# Side-chain swaps in a nanobody against thioredoxin

The target is thioredoxin from Pseudomonadota: MSEHNAVKTVSDASFESDVLQASQPVLLDFWAQWCAPCKQIAPILEELAQTYQGVQIAKINVEQHPATAARFGVRGIPTLILFKNGAVVEQIVGAPSKAKLEAFLEQHLSL

The starting nanobody, numbered sequentially along its chain: QVQLQESGGGLVQPGGSLRLSCAASGSIYRFIRMGWYRQPPGKQREWVATIVGEIPKNYADSVKGRFAISRDNAKNTVYLQMNDLKPEDTAVYYCNAWVGSRWSWGQGTQVTVSS

Predicted starting complex, target first:
């Protein structure tokens, strides 16, 4: 799909360094291969990663990497969690529209 | 709304075998994907195996050739046959089931492999 590395792939093993210890906010997408709503928002997330410089957009496959989802109480996908300075700031459950994602990012990145 | 009940855990010597069961009940439509996971002492939960319908999909490298996942659709039950058990297989074993874009976990069953 995308040829650039705009949306970062995270695993349970890399979560601490890639997300909690990141120097900028991270929007983490919890997804799985057969999840149709996850696939619907994936191209939106790729586009937003190119547009918004103040956030790292990332994804973690919850079938292969269940521990992070369990740690943060994620029980359905897609779920998007915004992390800042190692802490959860806010989350979106379900597949939001592009406009809703843009508003969400603008609200939290202008803080 | 989906309830999962694991059973069949216990204490076993290295090289031994156990068969775990996961019975599904509640608001069951059709389970497309079910899986087994485990949480070793002091470690995070890790994936073990996935089954889609009655067809095993994949296994973690650490259990390939030793574990076999299967499903009896008539009973809404998934099994994990564990052979040639090793001390590192000691864990609480959980099953899960995916209904649409959501999943449910069982409460787990303890497997202890020690002499």
């Amino acid at each position: 799909m995308s040829e650039h590395n705009a949306v970062k792939t995270v695993s349970d093993a890399s979560f601490e360094s890639d997300v909690l210890q990141a120097s900028q906010p991270v929007l983490l997408d919890f997804w799985a291969q057969w999840c149709a709503p996850c696939k619907q928002i994936a191209p939106i997330l790729e586009e937003l990663a190119q547009t918004y410089q103040g956030v790292q957009i990332a994804k973690i496959n919850v079938e292969q990497h269940p521990a992070t989802a369990a740690r943060f109480g994620v029980r359905g996908i897609p779920t998007l969690i915004l992390f800042k300075n190692g802490a959860v700031v806010e989350q979106i459950v379900g597949a939001p529209s592009k406009a809703k994602l843009e508003a969400f990012l603008e609200q939290h990145l202008s803080l | 709304q989906v309830q999962l009940q694991e059973s069949g855990g216990g204490l076993v010597q290295p090289g031994g075998s156990l068969r775990l069961s996961c019975a599904a009940s509640g608001s069951i439509y059709r389970f497309i994907r079910m899986g087994w996971y485990r949480q070793p002492p002091g470690k995070q939960r890790e994936w073990v195996a996935t089954i889609v319908g009655e067809i095993p999909k994949n296994y973690a490298d650490s259990v390939k050739g030793r574990f076999a996942i299967s499903r009896d659709n008539a009973k809404n039950t998934v099994y994990l046959q564990m052979n040639d058990l090793k001390p590192e297989d000691t864990a609480v074993y959980y099953c899960n089931a995916w209904v649409g874009s959501r999943w449910s976990w069982g409460q787990g069953t303890q497997v202890t492999v020690s002499s």

All structures and binding outcomes here are computed predictions, not measurements.

1. Binder Val52 in CDR2 has no steady target contact, while Ser101 in CDR3 rests on target Ile77 and shares a backbone hydrogen bond with it. Is p.Val52Leu + p.Ser101Tyr enhancing, neutral or detrimental for affinity? Prediction: enhancing, and this becomes the parent. Tyr101 keeps both interactions and also reaches target Trp34, Cys35 and Pro37. Leu52 makes no steady contact, and binder Thr50 loses its hydrogen bond to target Glu63. The ring plausibly helps by covering a nonpolar patch, though neither swap is tested alone.

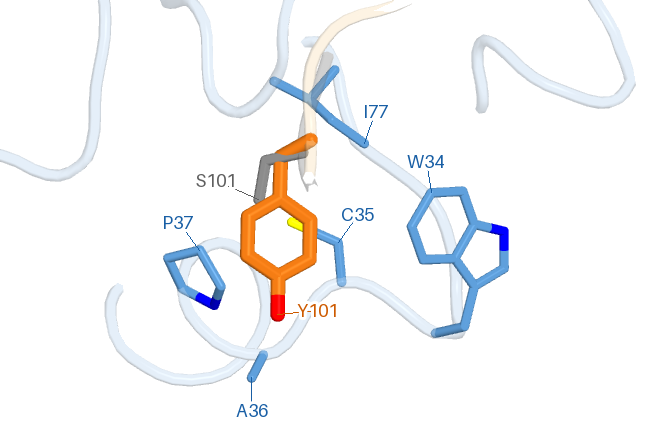
The p.Ser101Tyr swap by target Trp34, Cys35, Pro37 and Ile77, with the old side chain gray, the new one orange and the target's residues blue. These views use one predicted model apiece and draw its polar contacts as dashes; the text follows the consensus of the predictions, so the two can differ.

2. In CDR3, Trp98 lies against target Trp34, Val62 and Ile77, and Gly100 grazes Trp34. Thr50 in CDR2 just brushes target Glu63. Keep or toss p.Thr50Ile + p.Trp98Phe + p.Gly100Arg? Prediction: toss; binding worsens sharply. No reliable binding arrangement emerges. A smaller ring at 98 or crowding at 100 could be responsible.

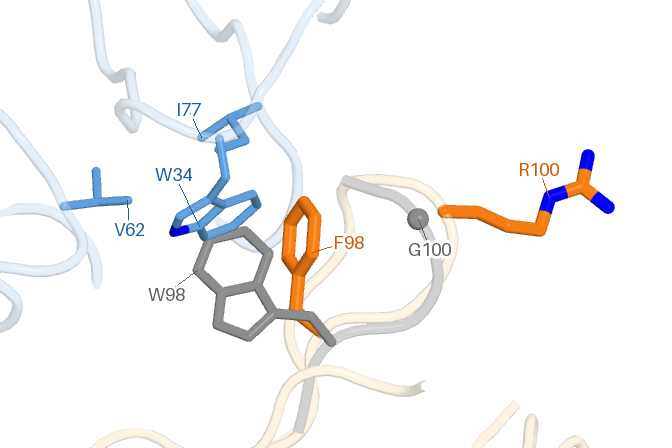
The p.Trp98Phe and p.Gly100Arg swaps near target Trp34, Val62 and Ile77.

3. Arg33 in CDR1 leans on target Trp34, which binder Trp98 also contacts along with Val62 and Ile77. Does p.Arg33Met + p.Trp98Leu bind more tightly or more loosely than the parent? Prediction: far more loosely. The nanobody finds no convincing placement, perhaps because leucine cannot span the surface that tryptophan covers.

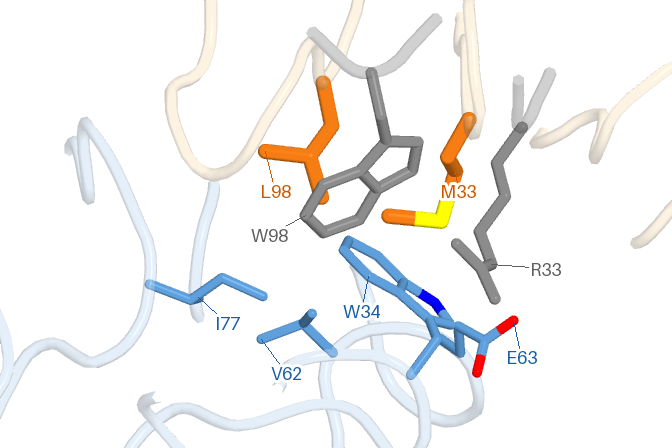
The p.Trp98Leu and p.Arg33Met swaps near target Trp34, Val62, Glu63 and Ile77.

4. Binder Thr50 and Gly100 sit at the fringes of target Glu63 and Trp34, respectively, while Tyr101 covers Trp34, Cys35, Pro37 and Ile77. Is binding increased, decreased or unchanged by p.Thr50Lys + p.Gly100Ile + p.Tyr101Phe? Prediction: greatly decreased, with no trustworthy pose. Lysine could in principle pair with Glu63, but branched isoleucine may strain a loop shaped around glycine.

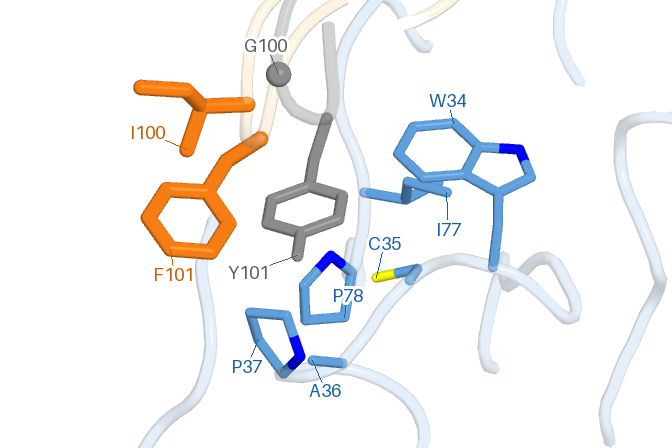
The p.Tyr101Phe and p.Gly100Ile swaps near target Trp34, Cys35, Pro37 and Ile77.

5. Binder Trp98 bridges target Trp34, Val62 and Ile77. Arg102 in CDR3 touches target Gly76 and sits near the like-charged Arg75. What is expected of p.Trp98Tyr + p.Arg102Tyr? Prediction: probably much weaker binding. The complex has no dependable geometry. Any relief from charge repulsion may be outweighed by losing tryptophan's broad double ring.

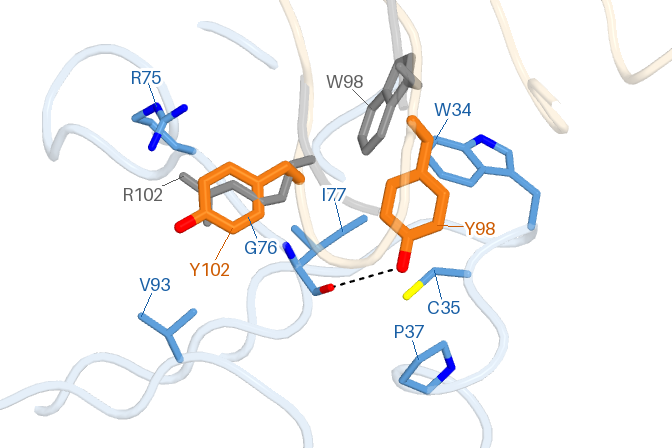
The p.Trp98Tyr and p.Arg102Tyr swaps near target Trp34, Arg75, Gly76 and Ile77.

6. Ile32 in CDR1 and Pro56 in CDR2 have no steady target contact, while Arg33 rests on target Trp34. How does p.Ile32Arg + p.Arg33Met + p.Pro56Thr affect affinity? Prediction: strongly enhancing, so this is the new parent, with design 1's swaps retained. Arg32 now lies against Trp34, Met33 touches Trp34 and Glu63, and Thr56 stays off the interface. Binder Thr50 regains its hydrogen bond to Glu63, and both it and framework Tyr37 pack against that residue. A snugger fit around Trp34 and Glu63 is the likely reason, with credit belonging to the set.

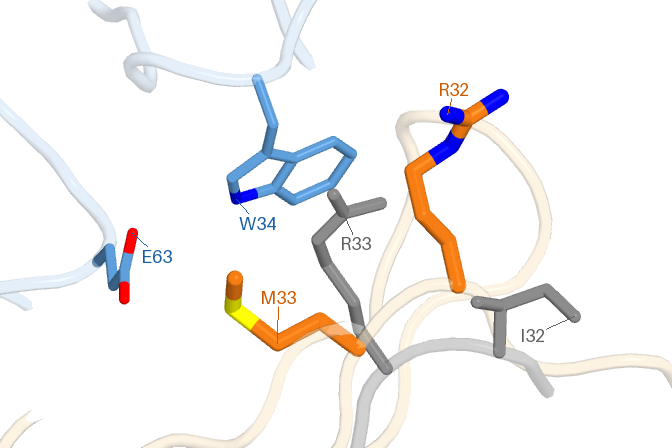
The p.Arg33Met and p.Ile32Arg swaps beside target Trp34 and Glu63.

7. Trp103 in CDR3 spreads over target Val62 and the loop from Val74 to Ile77, with a backbone hydrogen bond to Arg75. Gly100 skims target Trp34, and Phe31 in CDR1 has no steady contact. Is p.Phe31Ile + p.Gly100Asn + p.Trp103Phe one to keep? Prediction: toss it; binding falls steeply. Phe103 keeps the hydrogen bond but reaches only Val74 and Arg75, while Ile31 and Asn100 add nothing. Binder Leu52 loses a contact with Trp34, and Arg102 one with Arg75, suggesting a wider loosening.

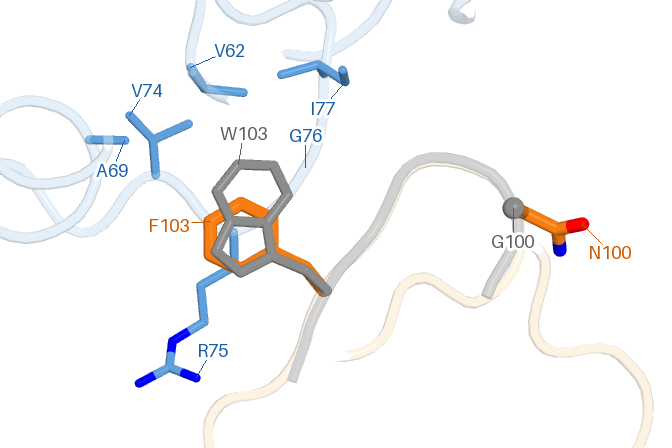
The p.Trp103Phe and p.Gly100Asn swaps, with target Val62 and Val74 to Ile77.

8. Ile55 in CDR2 makes no steady contact, while Trp103 covers target Val62 and Val74 to Ile77. Is p.Ile55Gly + p.Trp103Phe a tighter or looser binder? Prediction: looser. Phe103 holds its backbone bond but gives up Val62 and Ile77, and binder Arg102 slips off Arg75. Gly55 remains out of contact, though its flexibility might unsettle CDR2.

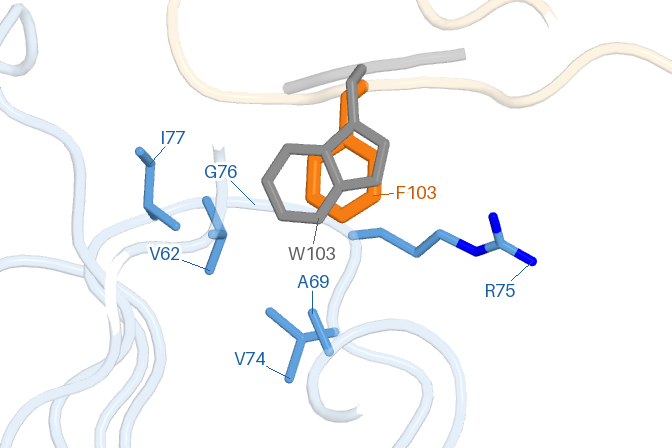
The p.Trp103Phe swap by target Val62 and Val74 to Ile77.

9. In CDR3, Val99 has no steady contact, Arg102 lies along target Arg75 and Gly76, and Trp103 covers that loop and Val62. Which way does binding move with p.Val99Ala + p.Arg102Leu + p.Trp103Phe? Prediction: substantially decreased. Ala99 makes no steady contact, Leu102 hardly reaches the loop, and Phe103 holds only Arg75. Shrinking three nearby side chains probably leaves too little against the target.

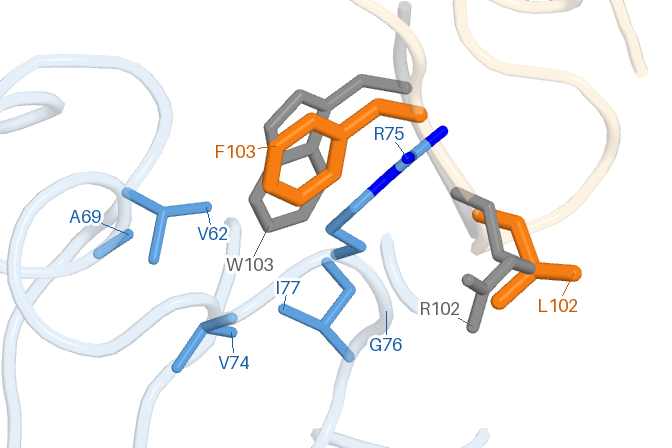
The p.Trp103Phe and p.Arg102Leu swaps by target Val62 and Val74 to Ile77.

10. Binder Trp98 and Trp103 both touch target Val62 and Ile77, and Gly100 grazes Trp34. What outcome is expected from p.Trp98Leu + p.Gly100Asp + p.Trp103Phe? Prediction: probably diminished binding. The nanobody shifts: Leu98 loses Val62, Phe103 loses Gly76 and Ile77, and Asp100 has no steady contact. Binder Arg32 gains a salt bridge to Glu63, and Met33 trades Trp34 for Val62 and Pro66, but binder Tyr37 lets go of Glu63. The new contacts apparently fail to repay the losses.

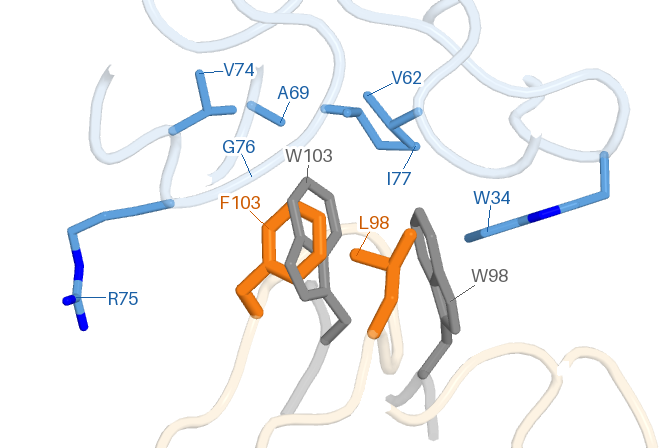
The p.Trp103Phe and p.Trp98Leu swaps among target Trp34, Val62 and Val74 to Ile77.

11. Binder Arg32 and Leu52 both press against target Trp34. Does p.Arg32Phe + p.Leu52Met enhance affinity, harm it or leave it alone? Prediction: highly detrimental. No credible pose is found, so the cause is unclear, but greasy side chains alone seem insufficient around Trp34.

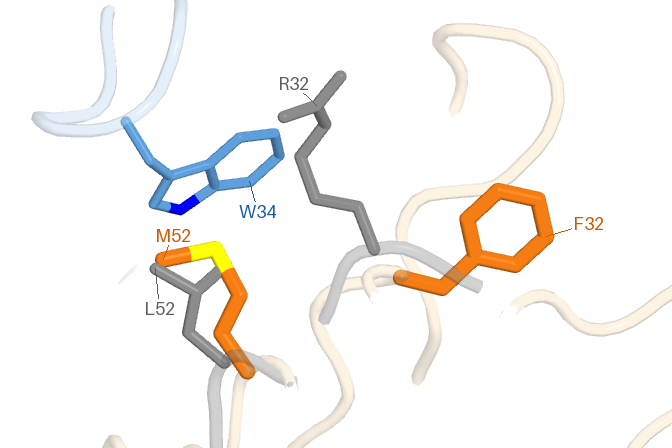
The p.Leu52Met and p.Arg32Phe swaps by target Trp34, overlaid on the parent's pose.

12. Binder Trp98 contacts target Trp34, Val62 and Ile77, and Arg102 contacts Arg75 and Gly76. Keep or toss p.Trp98Leu + p.Arg102Leu? Prediction: toss; binding worsens. Leu98 retains only Trp34, and Leu102 scarcely meets the target. Binder Met33 leaves Trp34 and binder Tyr37 leaves Glu63, as new contacts form with target Pro66 and Ala70. Both leucines seem too short for their roles.

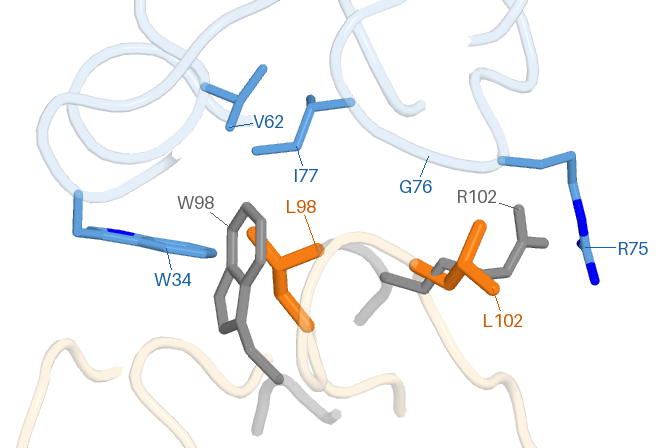
The p.Trp98Leu and p.Arg102Leu swaps near target Trp34, Val62 and Arg75 to Ile77.

13. Binder Leu52 touches target Trp34, and Tyr101 covers Trp34, Cys35, Pro37 and Ile77. Is p.Leu52Ile + p.Tyr101Phe tighter or looser than the parent? Prediction: much looser, with no reliable pose. Design 4 also removes the tyrosine's hydroxyl, hinting that it matters, but the parent's contacts do not show why, and altered branching at 52 may contribute.

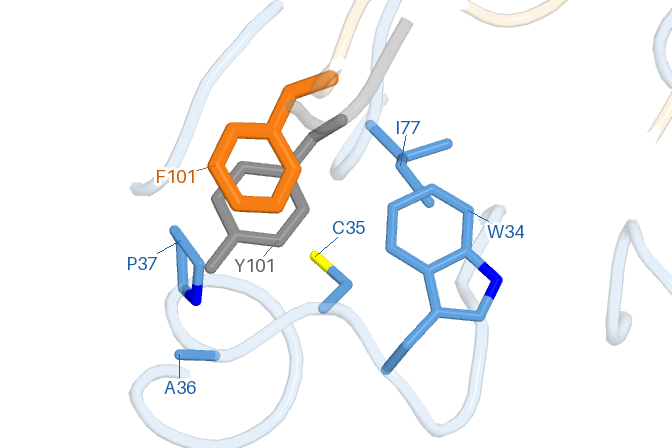
The p.Tyr101Phe swap by target Trp34, Cys35, Pro37 and Ile77.

14. The binder's Met34, in CDR1, has no steady contact, while Trp103 spans target Val62 and Val74 to Ile77. Does binding rise, fall or hold with p.Met34Val + p.Trp103Phe? Prediction: about unchanged, and the parent stays. Val34 makes no steady contact, and Phe103 keeps just Val74, Arg75 and the backbone bond. Unless Val34 compensates indirectly, the smaller ring is tolerable, so the accompanying swaps may explain much of the loss in designs 7 to 10.

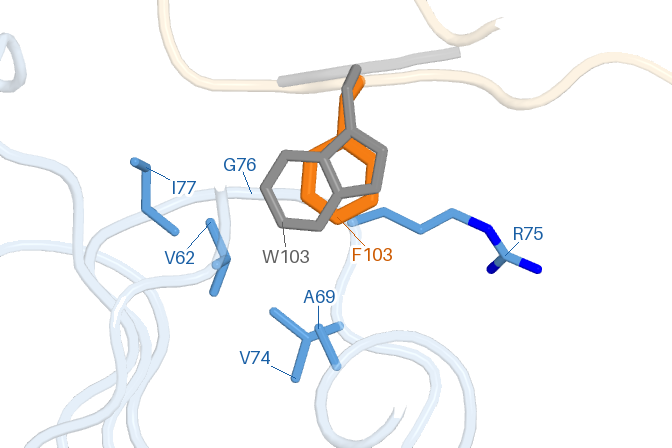
The p.Trp103Phe swap alongside target Val62 and Val74 to Ile77.

15. Binder Trp98, Tyr101 and Trp103 surround target Ile77 and between them reach Trp34, Pro37, Val62 and Arg75. What should p.Trp98Glu + p.Tyr101Met + p.Trp103Glu do? Prediction: probably greatly diminished binding. No convincing complex forms. Three rings disappear, and burying two carboxylates against mostly nonpolar surface is likely costly, even with Arg75 nearby.

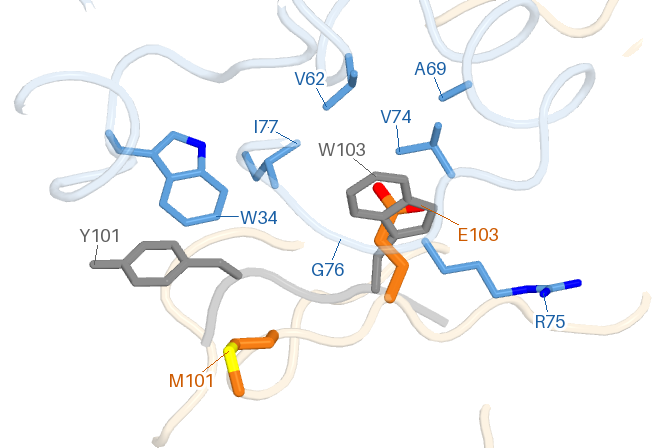
The p.Tyr101Met and p.Trp103Glu swaps by target Trp34, Val62 and Val74 to Ile77, overlaid on the parent's pose.

16. Binder Met33 touches target Trp34 and Glu63, Thr50 hydrogen-bonds to Glu63, and Trp103 covers Val62 and Val74 to Ile77. Is p.Met33Ile + p.Thr50Trp + p.Trp103Glu enhancing, neutral or detrimental? Prediction: severely detrimental, again without a dependable pose. Tryptophan at 50 may crowd Glu63, while glutamate at 103 likely suits its nonpolar surroundings poorly.

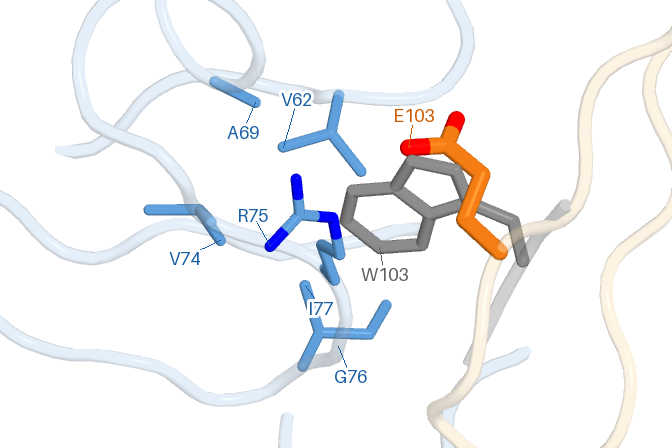
The p.Trp103Glu swap by target Val62 and Val74 to Ile77, overlaid on the parent's pose.

Design 6 is the best overall, carrying p.Ile32Arg + p.Arg33Met + p.Val52Leu + p.Pro56Thr + p.Ser101Tyr. It is predicted to bind far better than the start, with moderate confidence in its interface.

Its sequence is: QVQLQESGGGLVQPGGSLRLSCAASGSIYRFRMMGWYRQPPGKQREWVATILGEITKNYADSVKGRFAISRDNAKNTVYLQMNDLKPEDTAVYYCNAWVGYRWSWGQGTQVTVSS

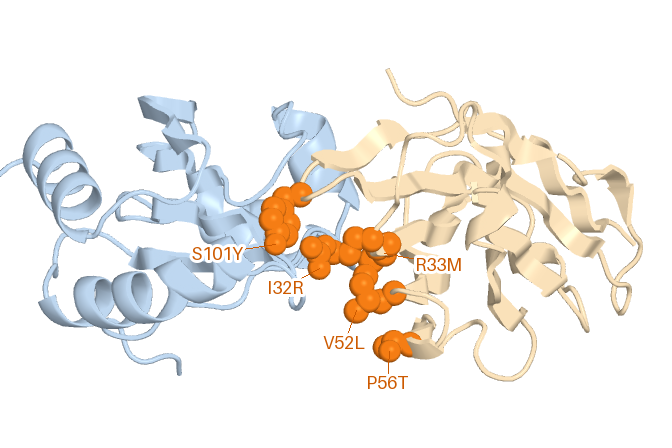
The final complex, with the target pale blue, the binder pale orange and side chains that differ from the start as orange spheres.

The predictions favor a binder that surrounds target Trp34 and Ile77 with large side chains. In CDR3, that means tryptophan at 98, tyrosine at 101 and an aromatic at 103, where tryptophan covers more but phenylalanine can pass. Backbone hydrogen bonds from 101 to Ile77 and from 103 to Arg75 hold the target's loop, with long Arg102 alongside. Binder Arg32, Met33 and Leu52 close around Trp34, while the small, polar Thr50 and framework Tyr37 hydrogen-bond to the side chain or backbone of target Glu63.

The predictions disfavor smaller residues at 98, acids in place of the CDR3 aromatics, leucine at 102, and replacing Thr50, Gly100 or Tyr101. Every swap is tested in company, so these preferences are inferences from combinations.